# Nanobody substitutions against a ribonuclease P protein

The target is the ribonuclease P protein component from unclassified Candidatus Latescibacteria.

Target sequence: MKGTLRSQRDIRRVLSEGNRKRGKTLDIRYRRAEQVRMAILVGRKHGNAVRRNRIKRRLREVWRKKRPYLSGTWEVLILPQRTARNGSVSQWDEELSDLLKSAGLMERNMVLRSP

Starting nanobody, numbered sequentially: QVQLQESGGGLVQPGGSLRLSCAASGTNVRIDSMGWYRQAPGKERELVASIVNEKGFLYAESVEGRFTISRDNVKNTLYLQMNSLKPEDTAMYYCRDREYGSWGQGTQVTVSS

All structures and outcomes here are a model's predictions, plausible but untested by experiment.

## CDR2 and CDR3 contacts

What does G56Y/Y100T/G101R do to the starting design, our reference? Tyr100 rests on target Gln35, while Gly56 grazes target Arg113 and Pro115, and Gly101 grazes target Glu34 and Thr73.

Result: The variant ranks worse. It has no reliable pose, and no single substitution can be blamed.

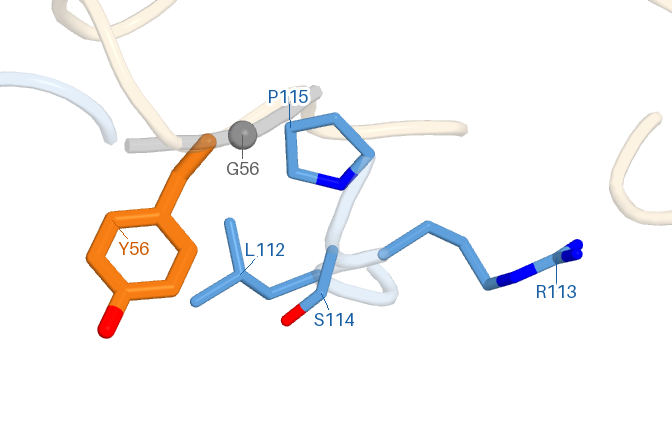
G56Y overlaid on the reference pose near target Arg113 and Pro115, with the old residue gray, the new orange and the target blue. The close-ups each come from a single predicted structure, whose polar contacts are dashed; only those that persist from model to model count as bonds in the text.

How does L58W fare in CDR2, where Leu58 nestles against target Tyr69, Met110 and Leu112?

Result: It is predicted to bind worse. Its placement is uncertain, but tryptophan may be too bulky for this hydrophobic patch.

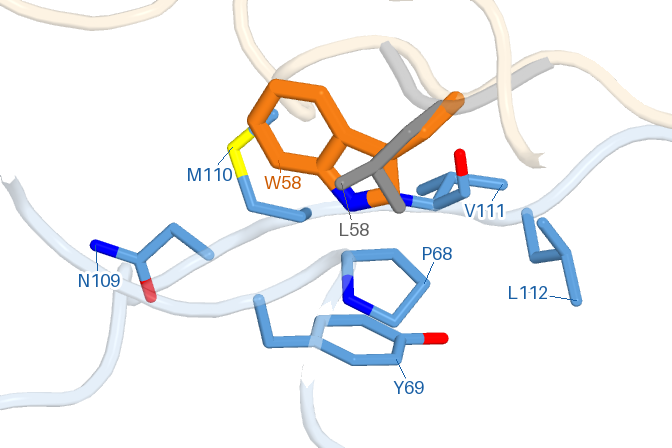
L58W overlaid on the reference pose, with target Tyr69, Met110 and Leu112.

What about V52W, replacing a valine that touches target Pro68 and Leu112?

Result: The ranking is about the same, so the reference stays. Trp52 keeps Pro68 and trades Leu112 for target Arg67, apparently an even exchange.

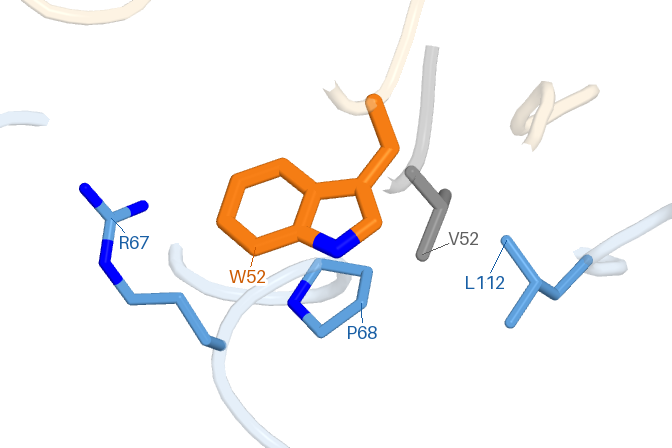
V52W beside target Arg67, Pro68 and Leu112.

What happens with Y59M? Tyr59 forms a backbone hydrogen bond with target Val111 and leans on target Arg113.

Result: The modelled interface holds level, and Tyr59 stays. Methionine loses the Arg113 contact but keeps the hydrogen bond, which needs no particular side chain.

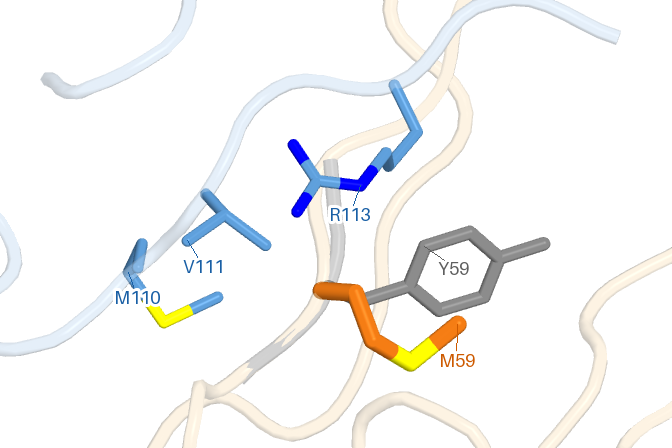
Y59M with target Met110, Val111 and Arg113.

What does Y100S do in CDR3, where the tyrosine lies against target Gln35?

Result: This is a predicted loss, with no dependable pose. Serine probably cannot replace the ring's broad packing surface.

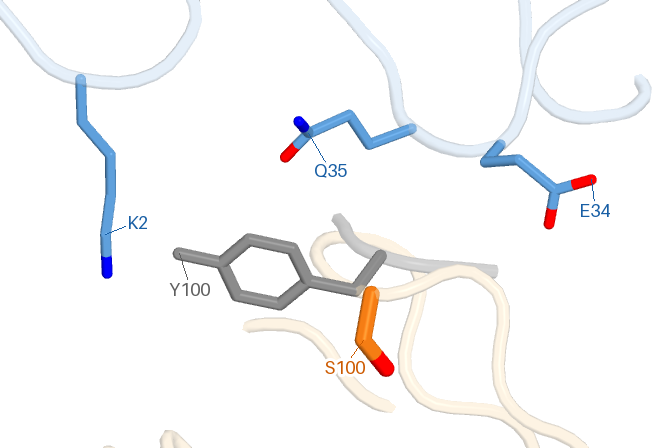
Y100S overlaid on the reference pose near target Glu34 and Gln35.

And G101F, where the glycine only brushes target Glu34 and Thr73?

Result: The modelled interface improves, making this the reference. Phe101 packs against Glu34 and forms a backbone hydrogen bond with it, though binder Arg98 loses its bond to the backbone of target Pro68. A side chain here likely adds surface and steadies a flexible stretch.

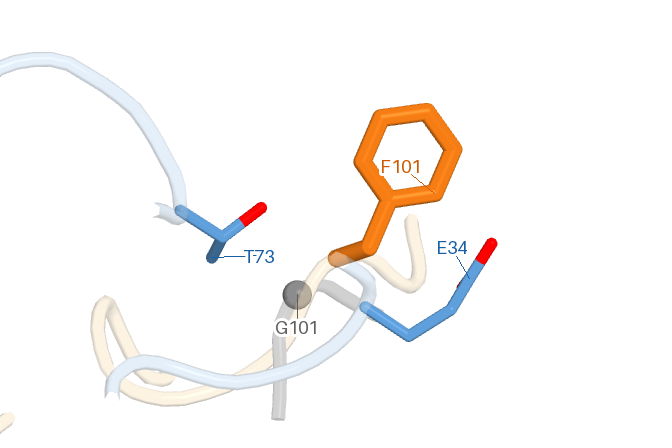
G101F next to target Glu34 and Thr73.

## Charge and packing across both loops

How does Y59D/E99R/F101M compare? Tyr59 contacts target Val111 and Arg113, and Phe101 target Glu34. Glu99 has a backbone bond to target Val36 and a salt bridge to target Arg67.

Result: It ranks far worse and cannot be placed with confidence. Putting arginine opposite Arg67 could turn attraction into repulsion, though that substitution is not isolated.

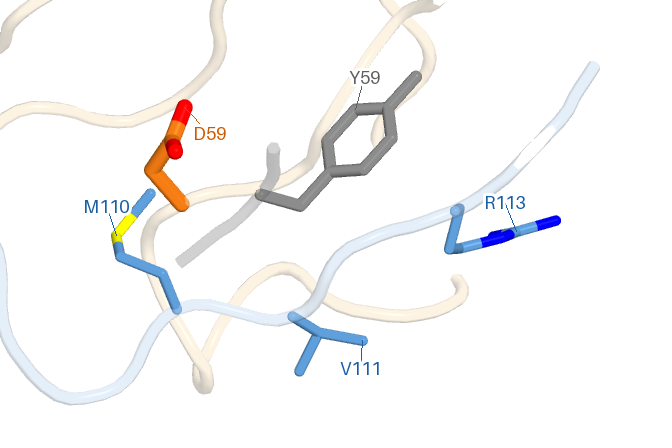
Y59D overlaid on the reference pose near target Val111 and Arg113.

What follows from L58R/R96N/F101L? Leu58 sits on target Tyr69, Met110 and Leu112, Arg96 skims target Gly72 and Thr73, and Phe101 meets target Glu34.

Result: The predicted loss is large, and the pose unreliable. A charge in the hydrophobic patch at 58 is one possible cause among the three substitutions.

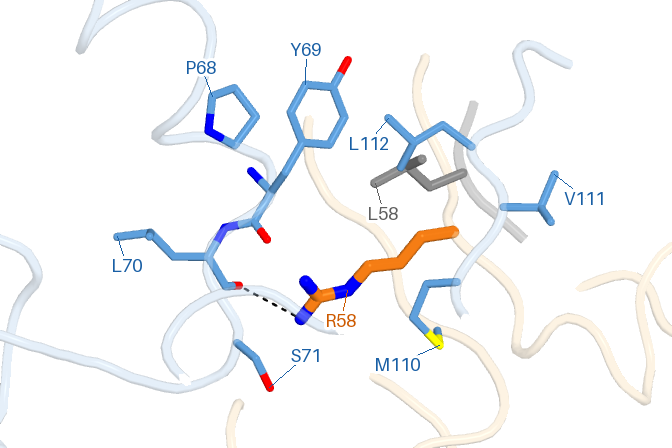
L58R among target Tyr69, Met110 and Leu112.

What about F57Q/L58Y/R98I? Phe57 bonds backbone to backbone with target Arg113 and covers target Pro115. Leu58 occupies its hydrophobic patch, and Arg98 touches target Pro68.

Result: The variant is predicted to bind far worse. No clear pose emerges; lost hydrophobic contact at 57 or crowding at 58 might contribute.

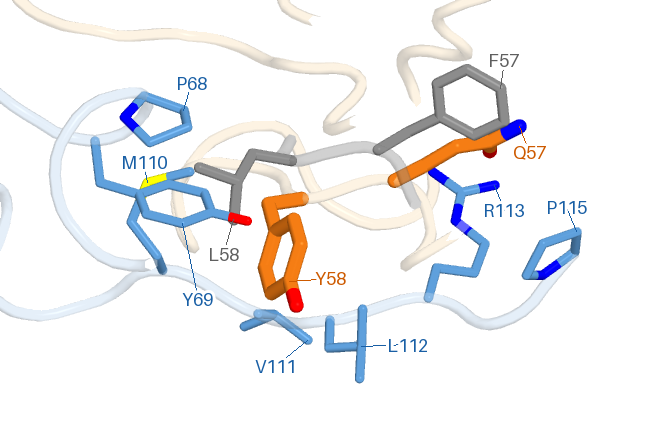
L58Y and F57Q near target Tyr69, Met110, Leu112 and Pro115.

How does Y59I affect the site where tyrosine bonds to target Val111 and lies along target Arg113?

Result: Little changes in the ranking, and the reference stands. Ile59 keeps only the backbone bond. Binder Phe57 shifts its packing from target Pro115 to Arg113, and binder Leu58 gains target Pro68, perhaps compensating.

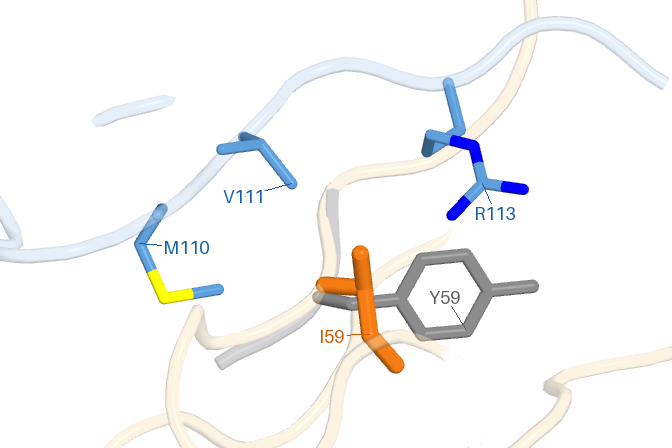
Y59I with target Met110, Val111 and Arg113.

What does F57Y/Y100R/F101D bring? The three old rings rest on target Pro115, Gln35 and Glu34, respectively.

Result: The modelled interface deteriorates, leaving no trustworthy pose. Asp101 might repel Glu34, and Arg100 might pack poorly, but their effects cannot be separated.

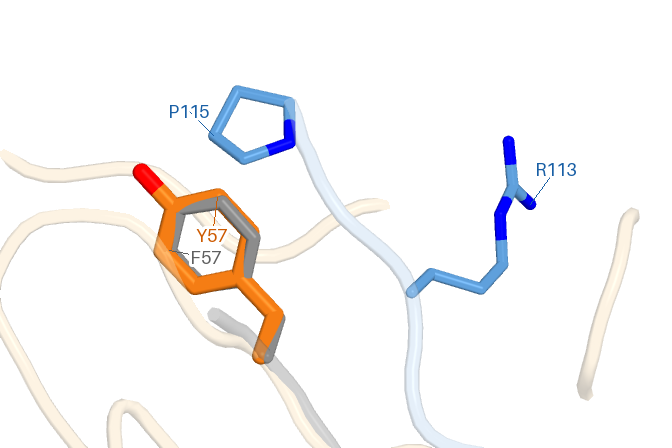
F57Y overlaid on the reference pose beside target Arg113 and Pro115.

And V52A/F57L/F101L, with Val52 on target Pro68, Phe57 on target Pro115 and Phe101 on target Glu34?

Result: A predicted gain makes this the reference. Those contacts survive, as do the backbone bonds at 57 and 101, and Leu101 also reaches target Thr73. Binder Glu54 gains a salt bridge to target Arg64, and binder Arg98 regains its bond to Pro68. Smaller side chains may let the loops settle closer, though the credit belongs to the set.

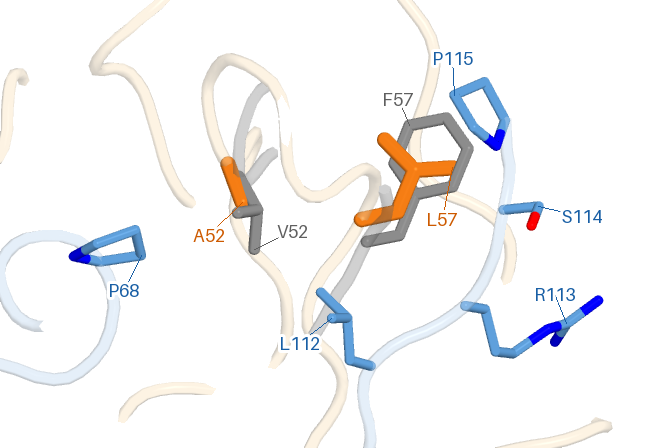
F57L and V52A near target Pro68, Leu112 and Pro115.

## The target's C-terminal strand and the Glu34 loop

What does Y59I do in this reference, where Tyr59 still contacts target Val111 and Arg113?

Result: Here it ranks worse. Ile59 keeps the backbone bond and loses the Arg113 packing. Binder Glu99 gains packing on target Arg67, and binder Arg30 no longer sits near the like charge of target Lys2. These contacts do not explain why the substitution now costs something.

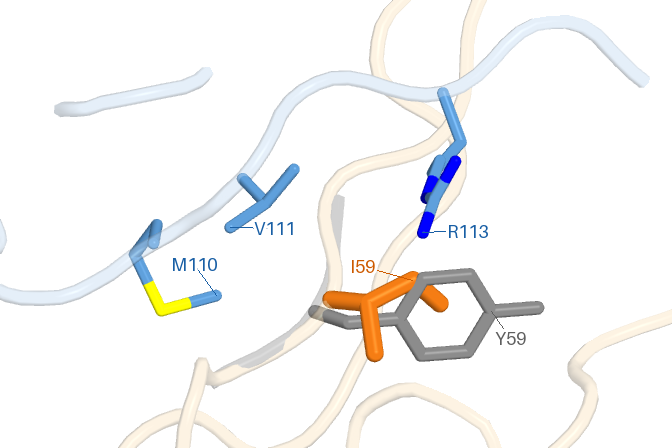
Y59I beside target Val111 and Arg113.

How does L57Y/Y59I/L101F fare? Leu57 packs against target Pro115, Tyr59 against target Arg113, and Leu101 against target Glu34 and Thr73.

Result: It is predicted to bind worse. All three backbone bonds remain, and Phe101 keeps leucine's partners. Tyr57 moves onto Arg113 and Ile59 onto target Val111, while binder Glu64 loses packing on Arg113. Y59I may contribute, since it ranks worse alone in this reference.

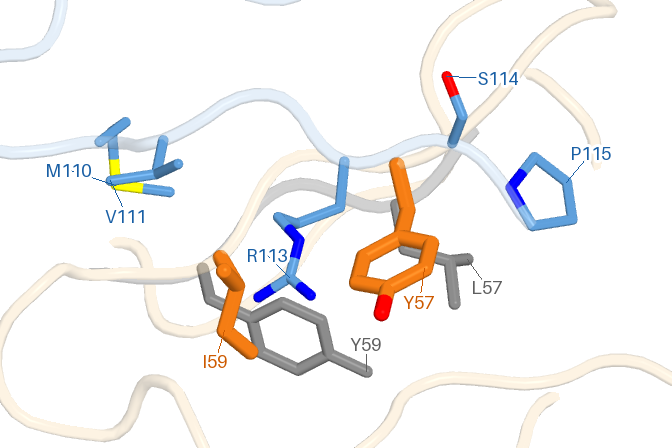
L57Y and Y59I along target Val111, Arg113 and Pro115.

What about E54Y/G56E/L58I? Glu54 pairs with target Arg64 while lying near the like-charged target Glu61. Gly56 skims target Leu112, Arg113 and Pro115, and Leu58 sits on target Tyr69, Met110 and Leu112.

Result: The modelled interface deteriorates sharply, with no settled pose. Removing the salt bridge, enlarging the glycine or changing the branching at 58 could each matter.

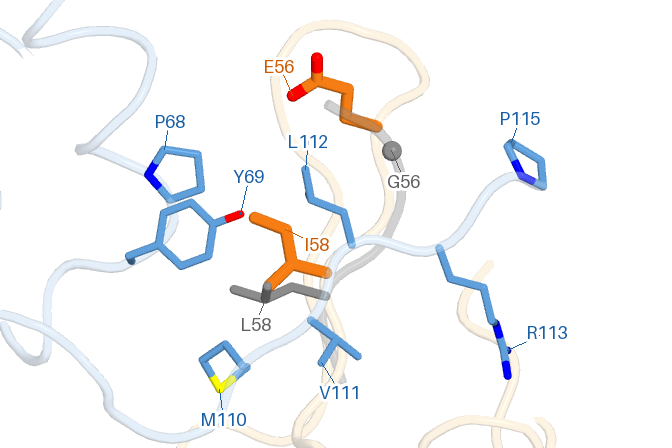
L58I and G56E near target Tyr69, Met110, Leu112 and Pro115.

What does L57Y do alone, where leucine bonds to the backbone of target Arg113 and touches target Pro115?

Result: It ranks better and becomes the reference. Tyr57 keeps both contacts, and binder Leu58 adds target Pro68. Aromatic rings often pack well against proline, which may help here. The earlier losses that include Tyr57 therefore probably arise from the accompanying substitutions.

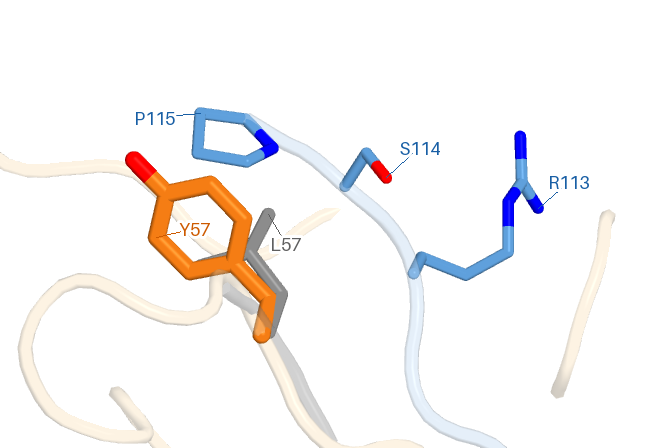
L57Y beside target Arg113, Ser114 and Pro115.

What happens with L101F, given that Leu101 has a backbone bond to target Glu34 and packs against it and target Thr73?

Result: The variant is predicted to bind far worse. Phe101 makes no consistent target contact. Binder Arg98 loses a bond to the backbone of target Leu70, and binder Arg30 its packing on target Lys2. Phenylalanine makes contact here in other designs, so its fit seems to depend on the rest of the binder.

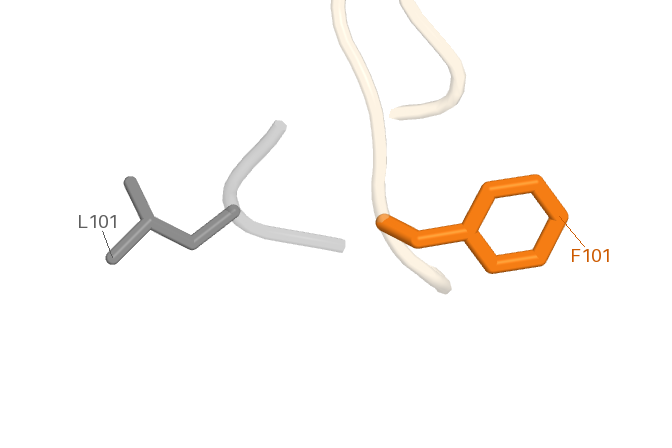
L101F, with the old binder overlaid on the new pose and no target residue near enough to draw.

## The whole interface

The best design carries V52A/F57Y/G101L. It ranks far better than the start, and its predicted interface is moderately confident.

Final sequence: QVQLQESGGGLVQPGGSLRLSCAASGTNVRIDSMGWYRQAPGKERELVASIANEKGYLYAESVEGRFTISRDNVKNTLYLQMNSLKPEDTAMYYCRDREYLSWGQGTQVTVSS

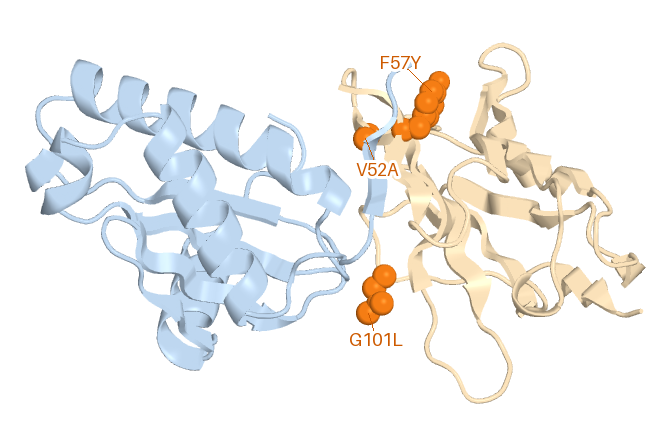
The final complex, with the target pale blue, the binder pale orange and the substituted side chains as orange spheres.

The predictions favor backbone pairing along two stretches of the target. Binder Tyr57, Tyr59 and Glu61 bond to target Arg113, Val111 and Asn109, while binder Glu99 and Leu101 bond to target Val36 and Glu34.

Around these bonds, they favor leucine at binder position 58 for target Pro68, Tyr69, Met110 and Leu112, and tyrosine at 57, 59 and 100 for target Pro115, Arg113 and Gln35. Position 101 does best with a medium-sized hydrophobic residue, leucine, while 52 accepts both small and large side chains. Binder Asp32, Glu54, Glu64 and Glu99 form modelled salt bridges with target Lys2, Arg64, Arg113 and Arg67, though none is tested alone.

The predictions argue against tryptophan at 58, serine at 100 and, in the later designs, isoleucine at 59 or phenylalanine at 101. Charge reversal at 99 and a charge at 58 also look risky, but that evidence comes only from combined substitutions.